# Substitutions in a minibinder against an SgcJ/EcaC family oxidoreductase

The target is an SgcJ/EcaC family oxidoreductase from Actinomycetes.

Target sequence: MPFPRDVPSRFAEAWNRGDPDGIAGLFAADADFVNVVGLWWHDRESIRDAHAYGLRTIFPGSVLRVSGTAVRQIGPDAAVVHCRWTLRGQRLPSGSDGDVRRGVFSFVTRRLDTGWLVVSAHNTDVVPGAESLAAQDGRRAAVNYRDGRFEGVATDAAN

Starting minibinder: MSDWTLEELKEPYENPDEVIFSIKNLQRDFEQAMKYFAKRYEELKASGSEGSEEEIKELEAMTEEYIRKFNEELAELLAVLKALS

The predicted pose of the binder on its target:
């Protein structure tokens, strides 16, 4: 990629083509990727395989849009890229479509002889109205301390 | 693309200042990209090698794509800014 700013759009383009090889090609061979629930993939092959599964099973036909790209240049050969994303058309385990989701990506990028590559990616889901997460009694929920609400998606322990 | 509604386009932004921040980042990155393309073009012209003509054509195509993407993104951000103001 010629610039760090290209990363979010290239990622969304490959996602929207259903192309896990195109996603993986943005990453260094030993790159890290942390997904929205904290799964951590430690190389390009694992990043490719995880996205192949996701695009086939979770997100077939989904649409990913990126916006608000911000580049923080660290030096001539390193930059951090943030972007917002919006996702529609996630397939729920029931087989129906889920509601629209939003989030923020961070990409740590490095300039190599072949151009800019992602060395680390970190994804975070936006939880509307929340200030934090809390965990209690094996459940996890979003919380907002300013309005006194304790509302969120309970995640029962599976397995 | 054009099948995202204005409501969907503005939804990620909490307030007009977040859109202004995005516009400023876009403008800065575009200026840096144009400087890079201009410098690269002069380097390729100066080299004079047989492969330079193909590289120049690729550089020109990349430059035009960047200008097109910039104009599209800026128009979108300005529409979102207007809707939030």
């Amino acid at each position: 990629m010629p610039f760090p700013r290209d990363v979010p759009s290239r990622f969304a383009e490959a996602w929207n083509r259903g192309d896990p090889d195109g996603i993986a090609g943005l990453f260094a061979a030993d790159a890290d990727f942390v997904n929205v629930v904290g799964l951590w993939w430690h190389d390009r092959e694992s990043i490719r395989d995880a996205h192949a599964y996701g695009l086939r099973t979770i997100f077939p036909g989904s649409v990913l849009r990126v916006s608000g790209t911000a580049v923080r240049q660290i030096g001539p050969d390193a930059a951090v890229v943030h972007c917002r994303w919006t996702l529609r058309g996630q397939r729920l385990p029931s087989g129906s479509d889920g509601d629209v989701r939003r989030g923020v990506f961070s990409f740590v990028t490095r300039r190599l002889d072949t151009g800019w590559l992602v060395v680390s990616a970190h994804n975070t889901d936006v939880v509307p109205g929340a200030e934090s997460l809390a965990a209690q009694d094996g459940r996890r929920a979003a919380v907002n301390y300013r309005d006194g609400r304790f509302e969120g998606v309970a995640t029962d322990a599976a397995n | 693309m054009s099948d995202w509604t204005l409501e969907e386009l503005k939804e990620p932004y909490e307030n007009p200042d977040e859109v202004i921040f995005s516009i400023k980042n876009l403008q800065r990155d575009f200026e840096q990209a144009m400087k890079y393309f201009a410098k690269r073009y002069e380097e390729l012209k100066a080299s004079g090698s047989e492969g330079s003509e193909e590289e120049i054509k690729e550089l020109e195509a990349m430059t035009e794509e960047y200008i097109r993407k910039f104009n599209e993104e800026l128009a979108e951000l300005l529409a979102v800014l207007k809707a939030l103001s």

All structures and effects on binding described here come from computation, not from experiment.

## D29Y/M62W

D29Y/M62W is predicted to impair binding relative to the starting design. Binder D29, on helix 2, lies against target V71 and forms a salt bridge with target R5, while M62, on helix 3, only grazes target P2. The mutant cannot be placed reliably on the target. Losing the charge that pairs with R5 is a plausible cause, though either new aromatic ring could also fit poorly.

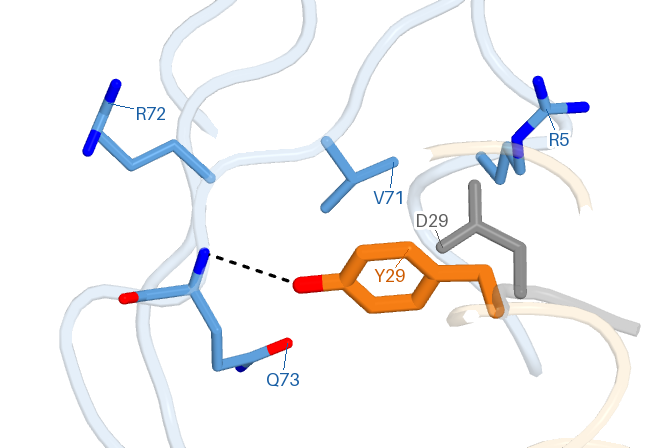
Binder D29Y, with the old side chain in gray, the new one in orange, and target R5, V71, R72 and Q73 in blue. Only one of the repeated predictions is pictured each time, with dashes for its possible hydrogen bonds; only those that persist from model to model count as bonds in the text.

## E8A/P12E

E8A/P12E scores about level with the starting design. Alanine removes the salt bridge from binder E8, on helix 1, to target R88. In the following loop, the new E12 keeps the backbone hydrogen bond to target R84 and adds a salt bridge to target R65 and hydrogen bonds to target S67 and T86. The gains and losses may cancel, and neither substitution is kept.

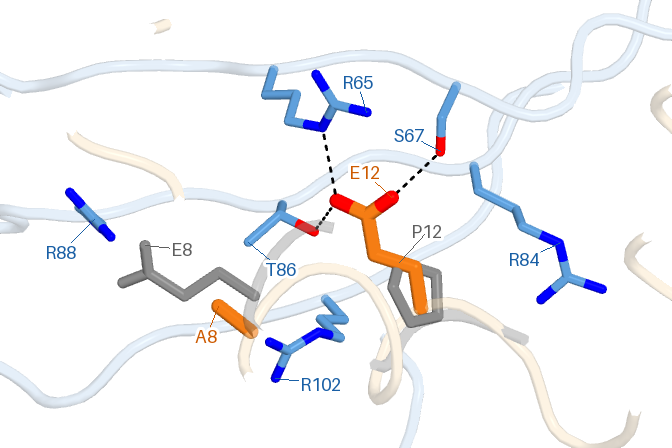
Binder E8A/P12E with target R65, S67, R84, T86, R88 and R102.

## E73L

E73L scores far below the starting design. Binder E73, on helix 3, forms a salt bridge with target R5, which leucine cannot do, and the mutant's binding mode is uncertain. Since this substitution comes alone, it suggests that R5 needs this acidic partner even with binder D29 still present.

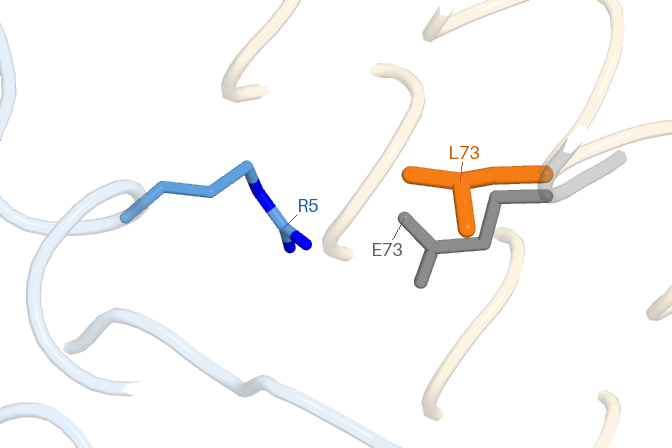
Binder E73L beside target R5.

## Y13L/E76D

Y13L/E76D is predicted to impair binding severely. The binder's loop residue Y13 hydrogen-bonds to the backbone of target G68, and E76, on helix 3, pairs with target R65. Leucine has no hydroxyl, and the shorter aspartate may not reach the arginine. No dependable complex emerges, so either change or both could be responsible.

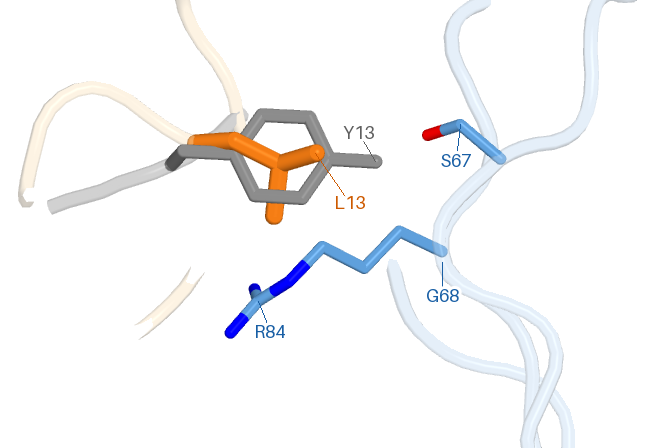
Binder Y13L with target S67, G68 and R84.

## K69A

K69A leaves predicted binding essentially unchanged. Binder K69, on helix 3, only brushes target E13, and alanine makes no lasting contact, while binder P12 gains packing against target R84. The lysine seems to contribute little in this setting. The starting design remains the current lead.

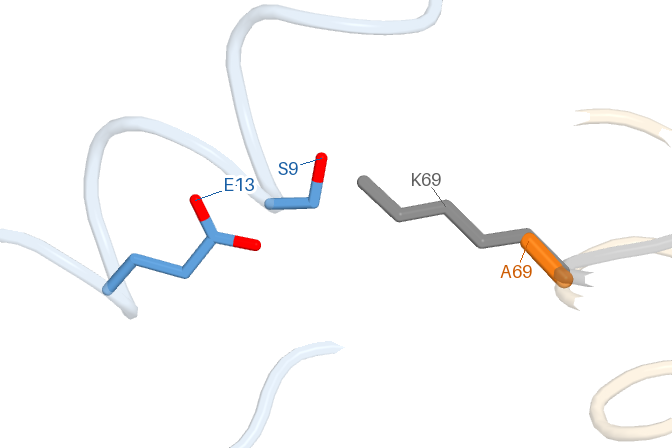
Binder K69A with target S9 and E13.

## E18Q/S22D

E18Q/S22D is predicted to improve binding and becomes the current lead. The salt bridge to target R84 moves one turn along binder helix 2: Q18 retains only a glancing contact, while D22 pairs with the arginine and rests against target G68, which serine hardly reached.

The binder also shifts. Its E11 gains a salt bridge to target R88, and its P12 settles against target R84 and T86. In exchange, binder D3 loses its bridge to R88, and binder W4 leaves T86 and R88. Position 22 may be the better place from which to engage R84, but the two substitutions are not tested separately.

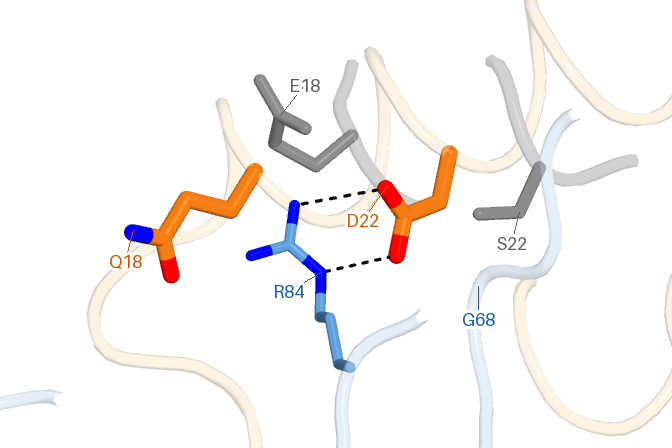
Binder E18Q/S22D with target G68 and R84.

## Q18M/D22E

Q18M/D22E scores far below the current lead, with no trustworthy placement on the target. Glutamate preserves the charge of binder D22, but its extra methylene may prevent it from both fitting against target G68 and pairing with target R84. Methionine also puts a nonpolar group near that arginine, so length at position 22 is only one possible explanation.

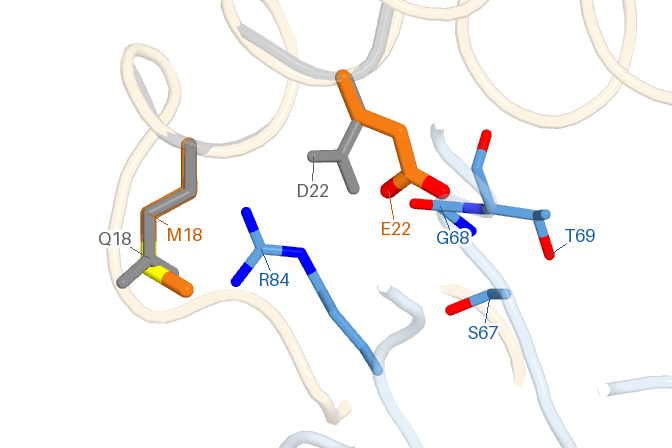
Binder Q18M/D22E laid onto the current lead's pose, with target S67, G68, T69 and R84.

## L9A/E11D

L9A/E11D is expected to impair binding greatly. On binder helix 1, L9 lightly touches target R65 and E11 forms a salt bridge with target R88. Both side chains become shorter, and the mutant's position is unresolved. Aspartate may fall short of R88, or alanine may remove packing that holds this helix in place.

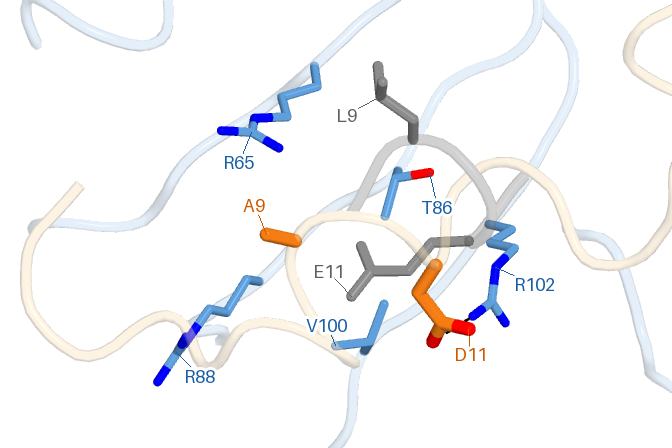
Binder L9A/E11D with target R65, T86, R88, V100 and R102.

## E8A/P12K

With E8A/P12K, the design scores far below the current lead and has no well-defined binding mode. In the lead, binder E8 only skims target R65 and R88, while P12 sits against target R84 and T86. Lysine brings a positive charge into this arginine-rich patch, so repulsion is a reasonable inference. The tolerance of E8A/P12E supports that reading, although it was seen before the binder shifted.

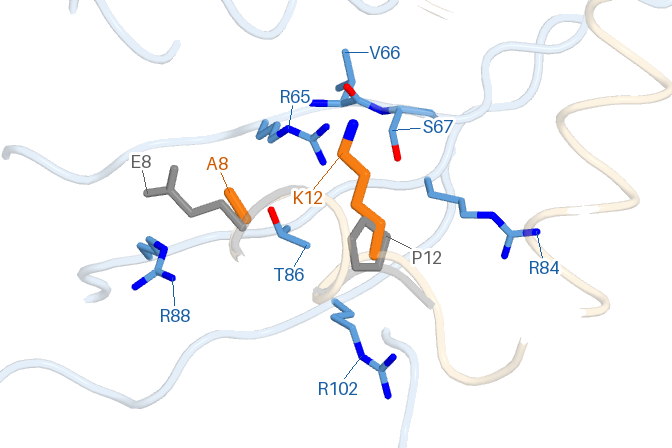
Binder E8A/P12K laid onto the current lead's pose, with target residues including R65, R84, T86 and R88.

## E42A

E42A makes no appreciable difference to predicted binding and is not carried forward. Neither glutamate nor alanine at this position on binder helix 2 holds a contact with the target, which is consistent with the neutral result.

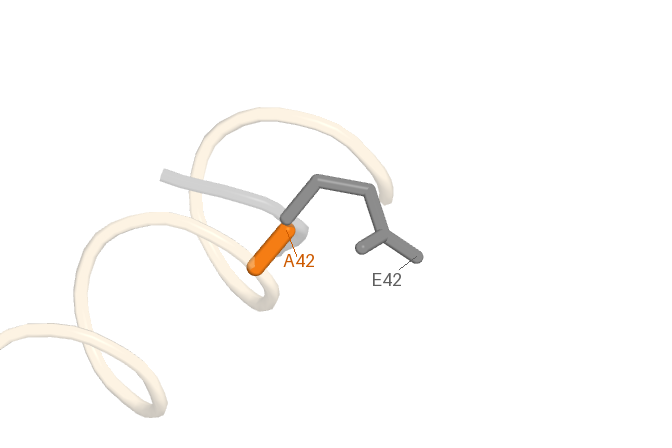
Binder E42A, with no target residue near enough to be drawn.

## E11Y/K69N

E11Y/K69N scores below the current lead. Binder Y11 gives up the salt bridge to target R88 for packing against target T86 and V100 and a backbone hydrogen bond to target R102. Binder W4 regains T86 and R88, P12 loses T86, and N69 drops the lysine's faint contact with target D6. Because K69A was tolerated earlier, the lost bridge is the likelier cause. New packing need not make up for a well-placed charge.

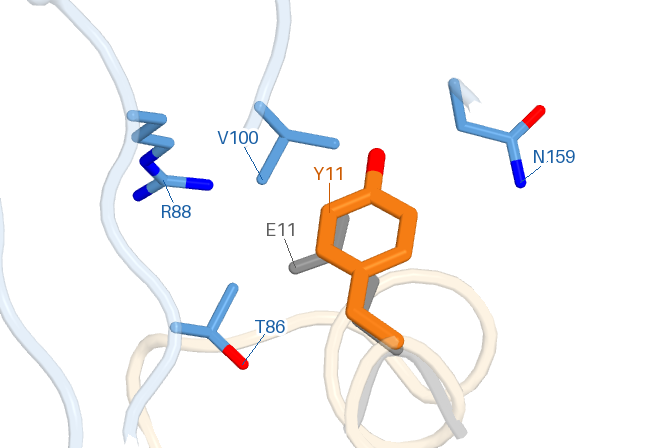
Binder E11Y with target T86, R88, V100 and N159.

## D22W

D22W is predicted to impair binding sharply, and the complex can no longer be modelled with confidence. Tryptophan removes the binder's charge partner for target R84 and puts a large ring where aspartate lay against target G68. Glycine has no side chain, so this is a close approach to the target backbone, and both size and charge probably matter.

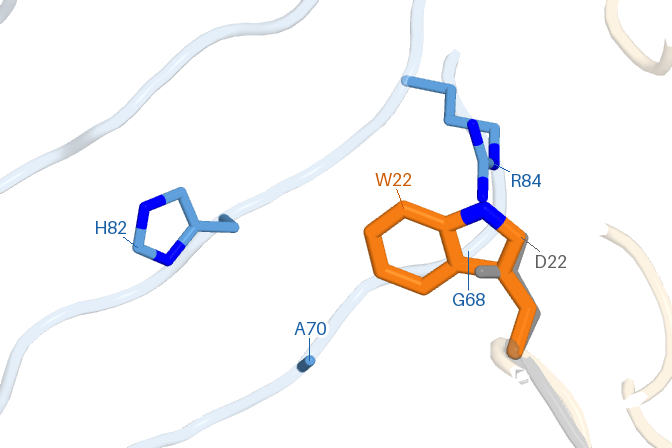
Binder D22W laid onto the current lead's pose, with target G68, A70, H82 and R84.

## K10M/E14D

K10M/E14D scores above the current lead, and both substitutions are carried forward. Binder position 10, on helix 1, has no persistent target contact before or after, and loop position 14 forms a salt bridge with target R102 as either acid. The contacts do not explain the gain. Removing a positive charge may help against an arginine-rich surface, but that is conjecture.

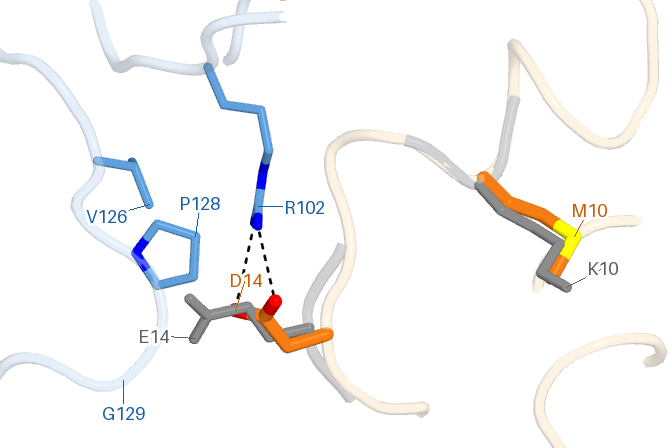
Binder K10M/E14D with target R102, V126, P128 and G129.

## A33I

A33I is predicted to improve binding and joins the current lead. Alanine, on binder helix 2, makes no stable contact, whereas isoleucine reaches target F3. The larger hydrophobic side chain probably fills space beside the aromatic ring.

Elsewhere, binder Y66 moves its packing from target R5 to F3, binder D29 gains packing against R5, and binder Y13 gains a hydrogen bond to target S67. Binder M62 loses contact with F3, and binder R28 is no longer close to the like-charged target R72, which may also help.

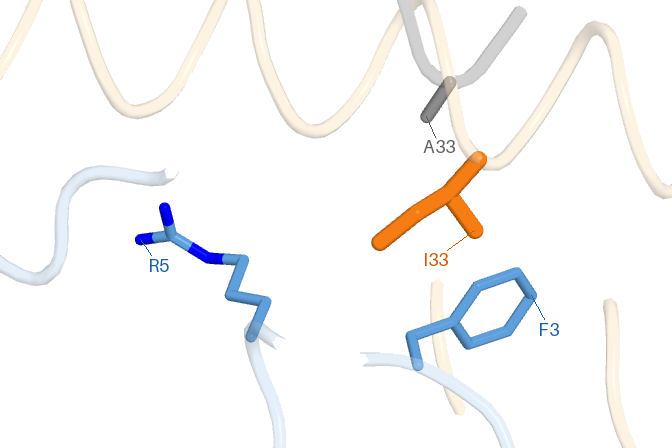
Binder A33I with target F3 and R5.

## L26R/Y66W

L26R/Y66W scores below the current lead. On binder helix 2, R26 presses against target R5, bringing two positive charges together where leucine made only light contact. On helix 3, W66 lies against target F3 and R5 but lacks the tyrosine's hydrogen bond to target D6.

Binder M62 regains F3, but the binder loses the K69 salt bridge to D6, the D29 packing against R5 and the Y13 hydrogen bond to target S67. Repulsion and lost polar contacts could both contribute.

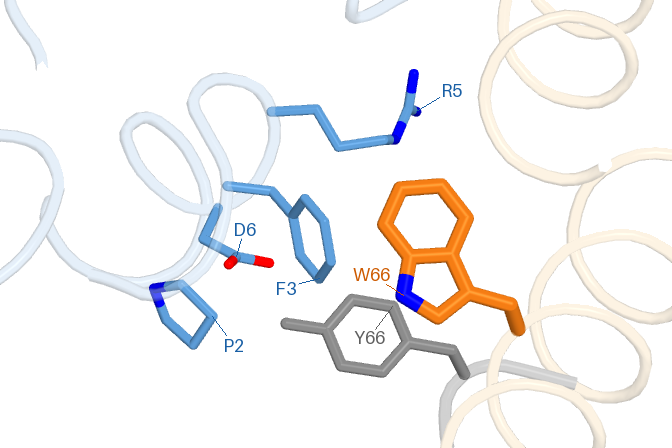
Binder Y66W with target P2, F3, R5 and D6.

## The final design: K10M/E14D/E18Q/S22D/A33I

The best design overall carries these five substitutions and scores far above the start, with a confidently predicted interface.

Final sequence: MSDWTLEELMEPYDNPDQVIFDIKNLQRDFEQIMKYFAKRYEELKASGSEGSEEEIKELEAMTEEYIRKFNEELAELLAVLKALS

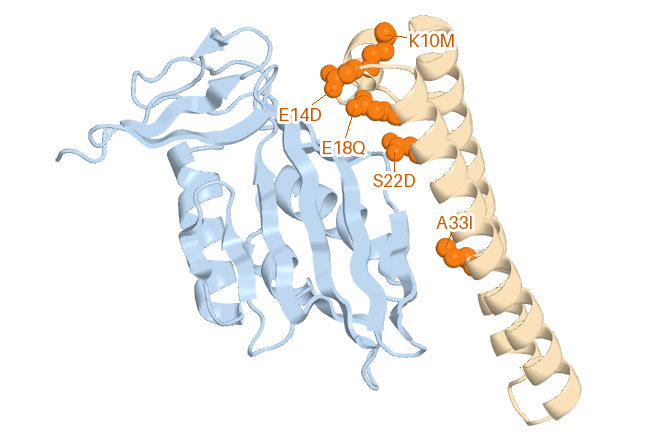
The final complex, with the target in pale blue, the binder in pale orange and the side chains of K10M/E14D/E18Q/S22D/A33I as orange spheres.

## What this target wants from a binder

The predictions favor acidic side chains placed to meet the target's arginines. Binder D29 and E73 pair with target R5, D22 with R84, E8 and E11 with R88, D14 with R102, and E76 with R65. Reach may matter as well as charge: the favored design has aspartate at 22 and glutamate at 11 and 76, although each swap between these acids came with a second substitution.

Around target F3, the predictions favor hydrophobic packing from binder I33, Y36, F37 and Y66, with the Y66 hydroxyl available to target D6. Binder W4 covers target V63 and R65, P12 lies against target R84 and T86, and Y13 hydrogen-bonds to target S67. Binder N25 and R28 hold helix 2 against target A70 and V71.

The lower-scoring mutants suggest avoiding new positive charges at binder positions 12 and 26, and avoiding nonpolar or aromatic replacements for the acids at 11, 22, 29 and 73. Added hydrophobic bulk is favored at position 33, where it meets a nonpolar partner without sacrificing a salt bridge.